# Reading a minibinder interface on a dirigent protein

The target is a dirigent protein from Chloroflexota, and the sequence used here may be one domain of it. The site is a surface of strands and adjoining loops, with both nonpolar and polar side chains.

Target sequence: MLGEKLGQIVGPIKTSVLPANGPNPRFENSVEGSGTLAGVDVNCMATYTSDMQSDGSLYGECPNQGVIMTQTGEVATFRATGVGKFNSEGGIDFGGVAYFRTSTTALESLNSAVVVYTFKIDANNIATWDLWEWKY

Starting design, a helical minibinder of 65 residues: MMTPEERARQARIEGYVAALRYIKGLRKRYGPSENREDLIRLLQEYIIKEFGDDMDPDLLAEVRQ

This is the structural model for those sequences.
Amino acid sequence: MLGEKLGQIVGPIKTSVLPANGPNPRFENSVEGSGTLAGVDVNCMATYTSDMQSDGSLYGECPNQGVIMTQTGEVATFRATGVGKFNSEGGIDFGGVAYFRTSTTALESLNSAVVVYTFKIDANNIATWDLWEWKY
Amino acid sequence: MMTPEERARQARIEGYVAALRYIKGLRKRYGPSENREDLIRLLQEYIIKEFGDDMDPDLLAEVRQ
């Protein structure tokens, strides 16, 4: 069931086009953002792909290409998957799941968390990543 | 009233048109590139060929731009 909100991270996206799968565009996306996660201030850097599917939806994947860093240099890495759609405002809406790994005490609660998220990109390529715990 | 099949097809049209708009937005923000312009042409051709007969004329004119 949906638990407490874990944080929000906001930042710009840079998007490159990858070789398409027939008529279906594929993108590589780099994000650099900042905000809060698990009660601490963090920066985030990630590279993920988003692939349009034949039904017009998007599949997104960050295969352990995400990094969270605290203000004092503690680090967690993450992987994520999601599904999304282009929205009517010129952006993209995603929902999905992320998994984190860290050896630091500041972020160690994330090691056993199932994290669900929304990841919304506006028309100006600014992403807002909202994260909640999924209690199991 | 549309059938489930017609709604699914309309959703596909909307998805591909939205993808085209998104990539044109990248061109506007970052300028043209060879790969981006190739993808725009590919999407335009596909949308027109696959859906053109089922599209609103104003939307089809937008796609052709």

The target's strands supply T15, V17, F27, M52, G56, F86, I92 and N125, while its loops supply P23, N24, P25, S54 and D55. The binder faces them with its first two helices.

All structures and outcomes here are computed, and however believable they seem, none has been measured. Every edit is to the binder, and each mutant is made from and compared with the working design, the best one so far.

## 1. Mutant A19L

What happens when A19, in helix 1 of the starting design, grows into leucine?

Prediction: A19L sends computed binding far down. The alanine rests against target M52 and F86, whereas the leucine mutant cannot be placed reliably on the target. Leucine suits such nonpolar neighbours chemically, so the likely problem is lack of room.

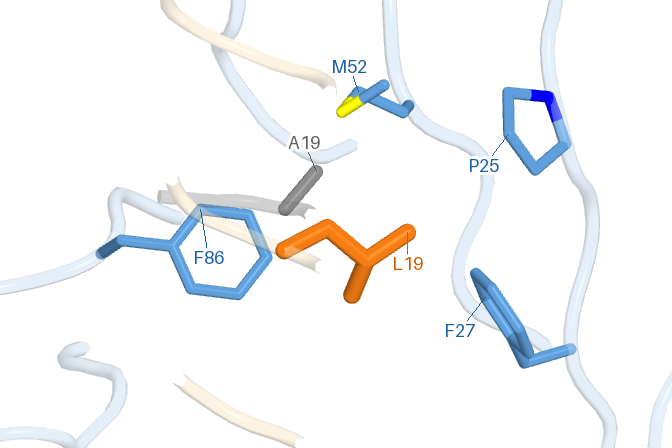
A19L is shown with target P25, F27, M52 and F86, with the old side chain gray, the new one orange and target residues blue. Dashes in these pictures mark polar contacts in a single prediction; some don't hold up in repeat predictions, and the text doesn't count them.

## 2. Mutant F51L

Does it matter if leucine replaces the aromatic F51 in helix 2?

Prediction: With F51L, computed binding stays about level. Neither side chain keeps a contact with the target, and leucine presumably serves as an adequate nonpolar substitute within the binder. The working design keeps F51.

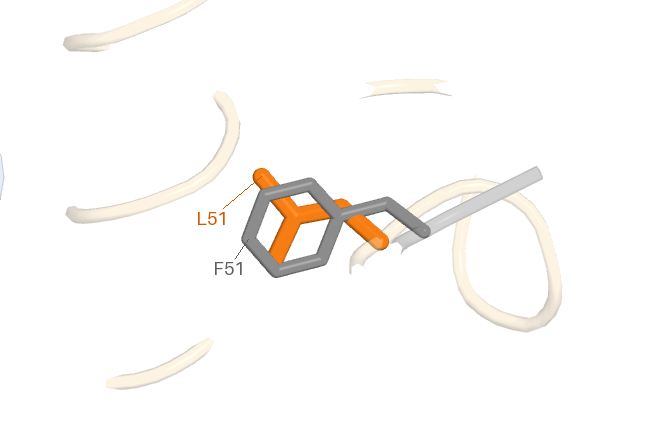
F51L is shown, with no target residue near enough to draw.

## 3. Mutant R36T

How does the design respond when the long, charged R36 in helix 2 becomes threonine?

Prediction: Computed binding goes up sharply with R36T. The arginine has no lasting target contact, and the threonine only grazes target V17. New contacts appear elsewhere: binder N35 meets target V17, binder L26 reaches target F27, and binder Y22 touches target G91. The shorter side chain may let its neighbours settle more closely against the target. R36T joins the working design.

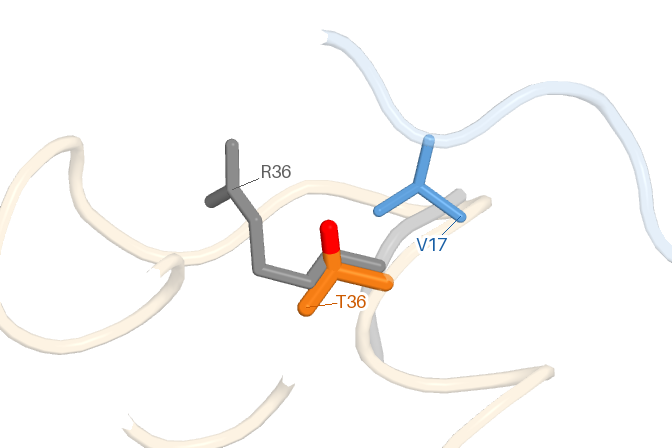
R36T is shown beside target V17.

## 4. Mutant D58E

What comes of lengthening D58, in helix 3, to glutamate?

Prediction: D58E leaves computed binding essentially unchanged. The edit preserves the negative charge, and neither residue engages the target, which probably explains the indifference. It is not carried forward.

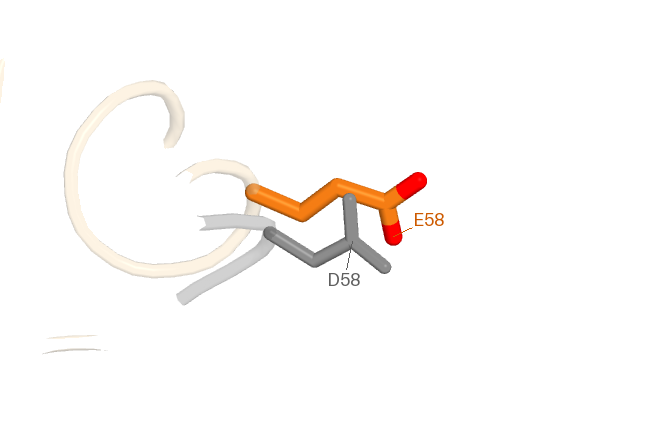
D58E is shown, with no target residue in drawing range.

## 5. Mutant Y46W

How does tryptophan compare with Y46 in helix 2?

Prediction: Y46W brings computed binding down. Either ring lies against target P23, a common pairing of an aromatic face with proline, but binder R29 loses a hydrogen bond to target N124. Tyrosine's shape may fit this loop better, although the local contacts do not show why. Y46 stays.

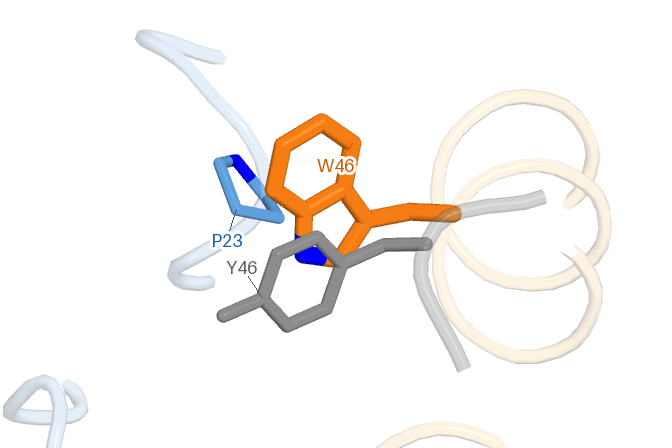
Y46W is shown next to target P23.

## 6. Mutant A19L

With T36 now in the binder, what does leucine do at position 19?

Prediction: A19L again drives computed binding steeply down. Alanine's fit against target M52 and F86 gives way to a complex with no dependable arrangement. The same result in both backgrounds suggests a local limit on size, and the working design keeps alanine.

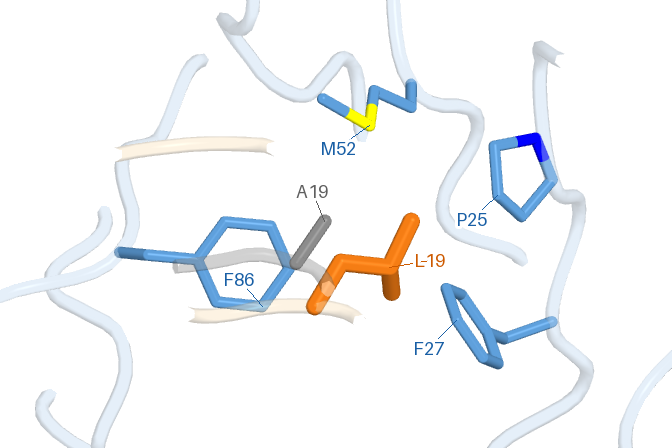
A19L is shown among target P25, F27, M52 and F86.

## 7. Mutant G15V

What follows when G15 in helix 1 acquires a valine side chain?

Prediction: Computed binding goes far down with G15V. The glycine just brushes target M52, G56 and F86. Valine sits against target G56, while binder R12 loses target D55, binder A19 loses target M52, and binder R29 loses its hydrogen bond to target N124. The branched side chain probably props the helix away from a surface that glycine lets it approach. The edit is dropped.

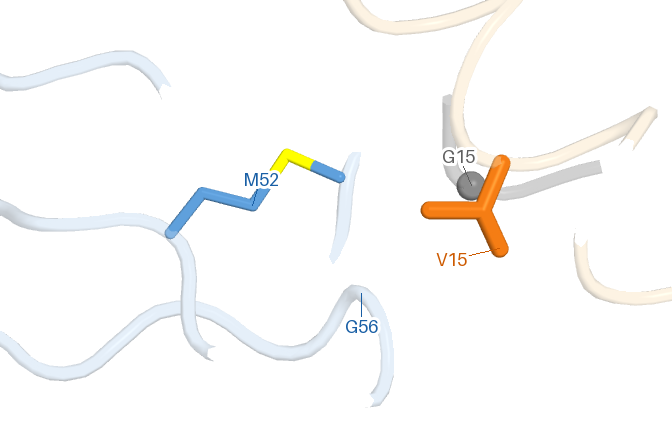
G15V is shown with target M52 and G56.

## 8. Mutant Y46L

What is the effect of exchanging the ring of binder Y46 for leucine?

Prediction: Y46L takes computed binding down by a wide margin. Leucine still contacts target P23, and, as with tryptophan, the hydrogen bond from binder R29 to target N124 disappears. A short, branched side chain may cover the proline less well than tyrosine does. Being nonpolar seems insufficient here, and Y46 remains.

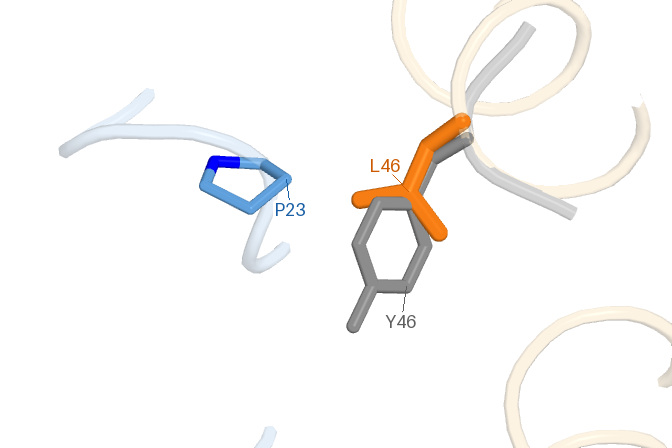
Y46L is shown beside target P23.

## 9. Mutant Y16Q

How does the binder fare with glutamine in place of Y16 in helix 1?

Prediction: Computed binding drops steeply with Y16Q. The tyrosine hydrogen-bonds to target N24 and leans on target M52, while the mutant has no trustworthy placement. Glutamine can also form hydrogen bonds, but it probably lacks the reach and broad nonpolar face to serve both partners. Y16 is retained.

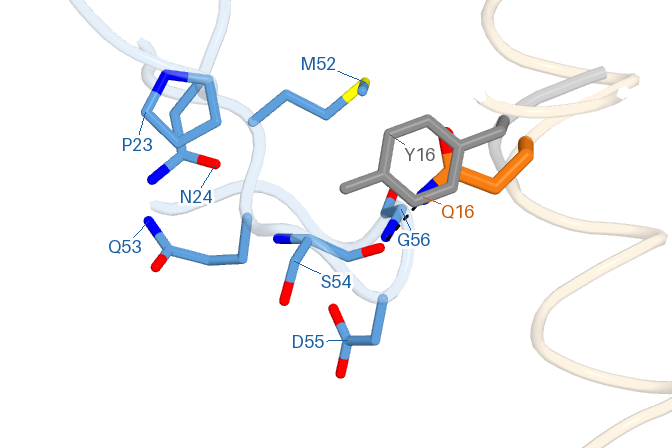
Y16Q is shown with target P23, N24 and the stretch from M52 to G56.

## 10. Mutant R12F/L26M

What happens when helix 1 takes phenylalanine at R12 and methionine at L26 together?

Prediction: R12F/L26M pushes computed binding far down. In the working design, R12 hydrogen-bonds to the backbone of target S54 and lies against target D55, while binder L26 covers target T15 and F27. The mutant's position on the target is too uncertain to read contacts from.

Phenylalanine offers neither arginine's hydrogen bond donors nor a positive charge beside the aspartate, and methionine is more flexible than leucine. Either edit could contribute, and neither is kept.

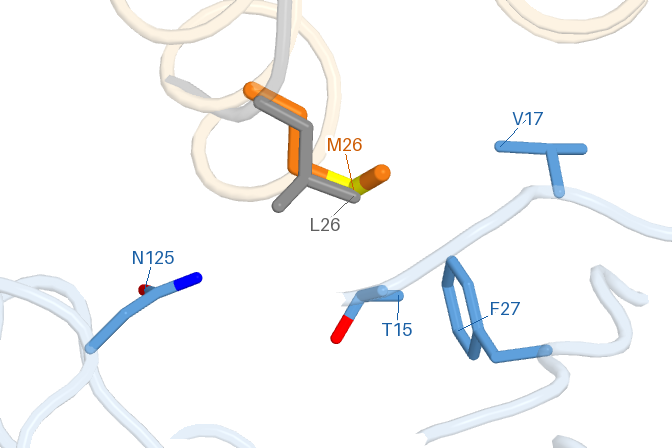
The L26M edit is shown with target T15, V17, F27 and N125.

## 11. Mutant S33T/I48V

What results from pairing threonine at S33, in a binder loop, with valine at I48, in helix 2?

Prediction: S33T/I48V moves computed binding up. Neither position holds a target contact before or after. Elsewhere, binder Y22 loses its contact with target G91 and a hydrogen bond to target N125, and binder R29 loses its hydrogen bond to target N124.

These contacts do not explain the gain, and neither edit can be credited alone. The result also suggests that losing the R29 bond does not by itself account for the earlier declines. Both edits enter the working design.

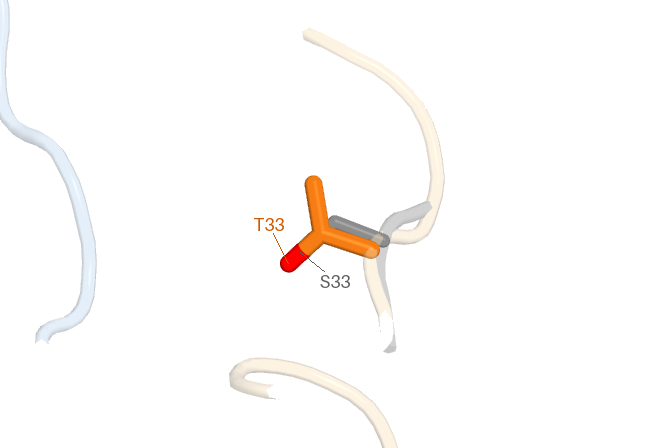
The S33T edit is shown, with no target residue close enough to include.

## 12. Mutant I23V

What does trimming I23 in helix 1 to valine do?

Prediction: Computed binding rises with I23V. Isoleucine touches target P25 and F27, whereas valine keeps only F27. Valine is still nonpolar and branched but is one carbon smaller, so it may relieve crowding between the helix and the target. The working design now carries I23V/S33T/R36T/I48V.

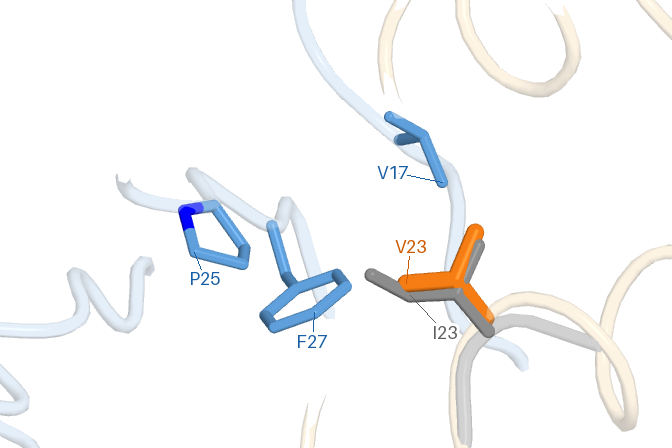
I23V is shown with target V17, P25 and F27.

## 13. Mutant Y46K

How does a flexible, charged lysine perform in place of binder Y46?

Prediction: Y46K lowers computed binding. Lysine maintains the contact with target P23, and binder L42 now touches that proline too. The lysine's hydrocarbon stem may replace part of the ring's packing, but tyrosine outperforms tryptophan, leucine and lysine alike, which points to a preference for its particular shape. The edit is set aside.

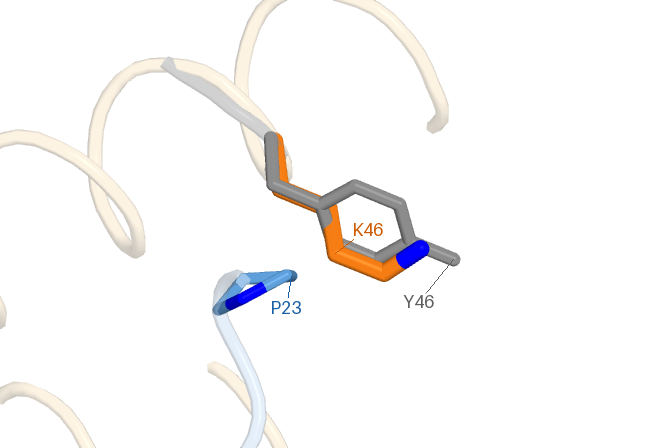
Y46K is shown alongside target P23.

## 14. Mutant A19N

What if binder A19 becomes the polar residue asparagine?

Prediction: With A19N, computed binding goes down heavily. Asparagine keeps alanine's contacts with target M52 and F86 and adds target P25, but the binder shifts on the target. Excess size would explain both this result and that of leucine, and burying an amide among nonpolar groups may add a further cost. A19 stays.

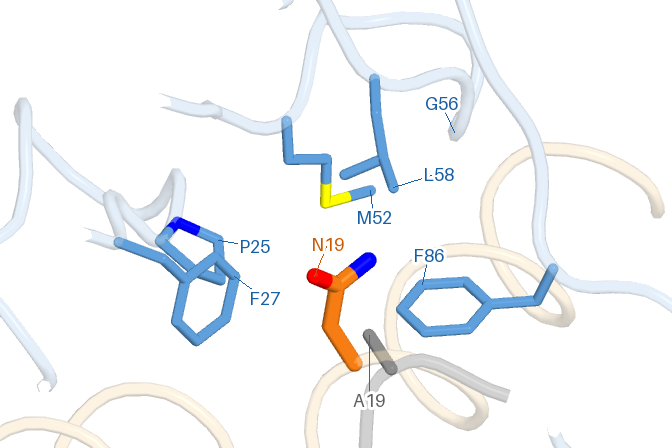
A19N is shown among target P25, F27, M52, G56, L58 and F86.

## 15. Mutant Y16I

What changes when nonpolar isoleucine replaces binder Y16?

Prediction: Y16I sends computed binding a long way down. Tyrosine nestles against target P23, N24 and M52 and hydrogen-bonds to N24, while isoleucine sustains none of these contacts. Binder R29 regains a hydrogen bond to the backbone of target N124, without making up the loss. Taken with glutamine, this suggests that the position needs tyrosine's combination of length, ring and polar tip. The working design is unchanged.

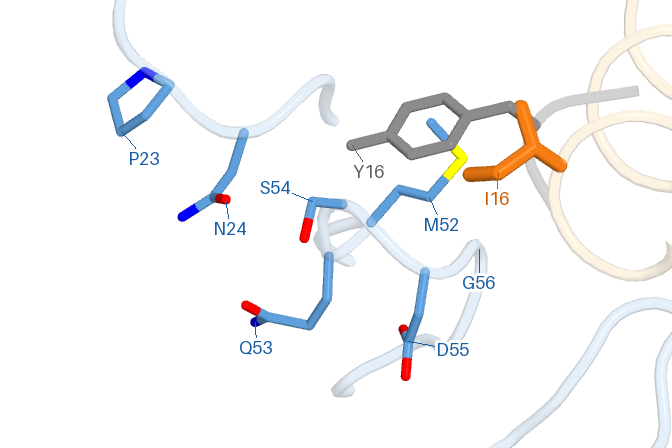
Y16I is shown with target P23, N24 and residues M52 through G56.

## 16. Mutant Y22R/L39F

What is the joint effect of arginine at Y22 in helix 1 and phenylalanine at L39 in helix 2?

Prediction: Computed binding holds roughly steady with Y22R/L39F. Arginine keeps tyrosine's contacts with target F27 and F86, gives up target I92, and hydrogen-bonds to target T15 and N125. Phenylalanine retains leucine's contacts with target V17 and P25 and extends to target A20, P23 and N24. Binder T36 also settles against target V17.

The broader interface brings no clear predicted benefit. Both edits may be neutral, or one may offset the other. Neither is carried forward.

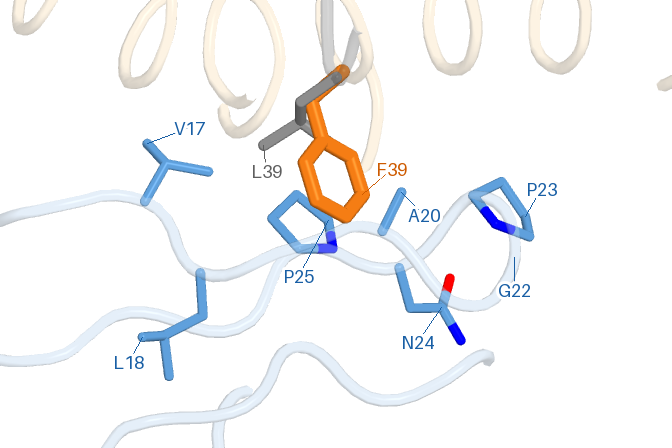
The L39F edit is shown with target V17, L18, A20 and G22 through P25.

## 17. Mutant G15V/Y30V

How does helix 1 behave with valine at both G15 and Y30?

Prediction: G15V/Y30V brings computed binding far down. Binder V15 presses on target M52 and G56, which glycine only skims, and binder V30 lacks tyrosine's contact with target K14. Binder R12 lets go of target S54 and D55, and binder Y16 no longer rests against target N24, although binder L43 gains target P23.

G15V alone caused a large drop in an earlier working design, so it may suffice here, and the effect of Y30V is unresolved. Neither edit is kept.

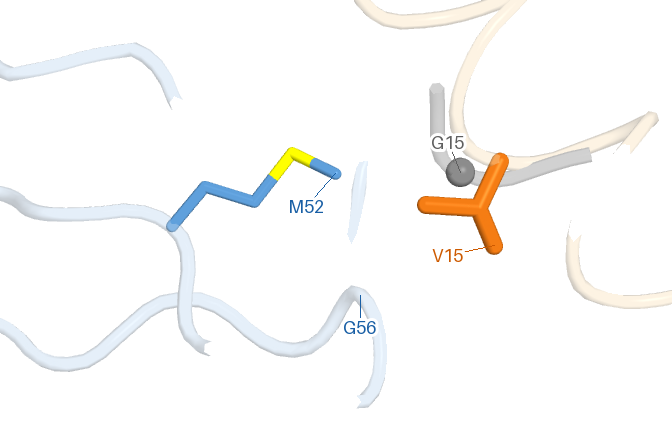
The G15V edit is shown beside target M52 and G56.

## The final design and what the target wants

The best design overall is mutant 12, carrying I23V/S33T/R36T/I48V, with computed binding far above that of the start.

Final sequence: MMTPEERARQARIEGYVAALRYVKGLRKRYGPTENTEDLIRLLQEYIVKEFGDDMDPDLLAEVRQ

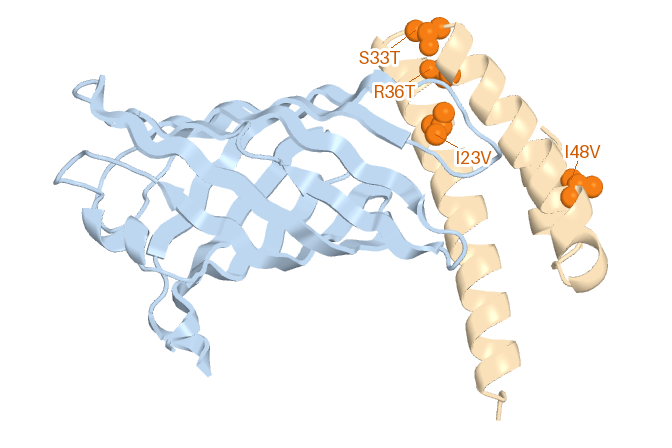
The whole final complex is shown with the target pale blue, the binder pale orange and the side chains that differ from the start as orange spheres.

The predictions favor a first helix that lies close against target F27, M52 and F86. That means small binder residues at its centre: glycine at 15, alanine at 19, and valine in preference to isoleucine at 23. Binder A18, Y22 and L26 extend the nonpolar contact, though arginine at 22 is tolerated alongside L39F.

At the target's loops, the predictions favor tyrosine at binder position 16, spanning target P23, N24 and M52, and at 46, against target P23. Binder R12 offers a polar partner to target S54 and D55, although it is never edited alone. In helix 2, threonine is preferred to arginine at 36, with binder N35, L39 and L43 lining the target stretch from V17 to P25. Binder T33 and V48 are favored as a pair, without direct contact.

The predictions argue against adding bulk at binder positions 15 or 19 and against replacing the tyrosines at 16 or 46. Extra contacts alone are a poor guide, since this site appears to reward side chains that fit closely without displacing their neighbours.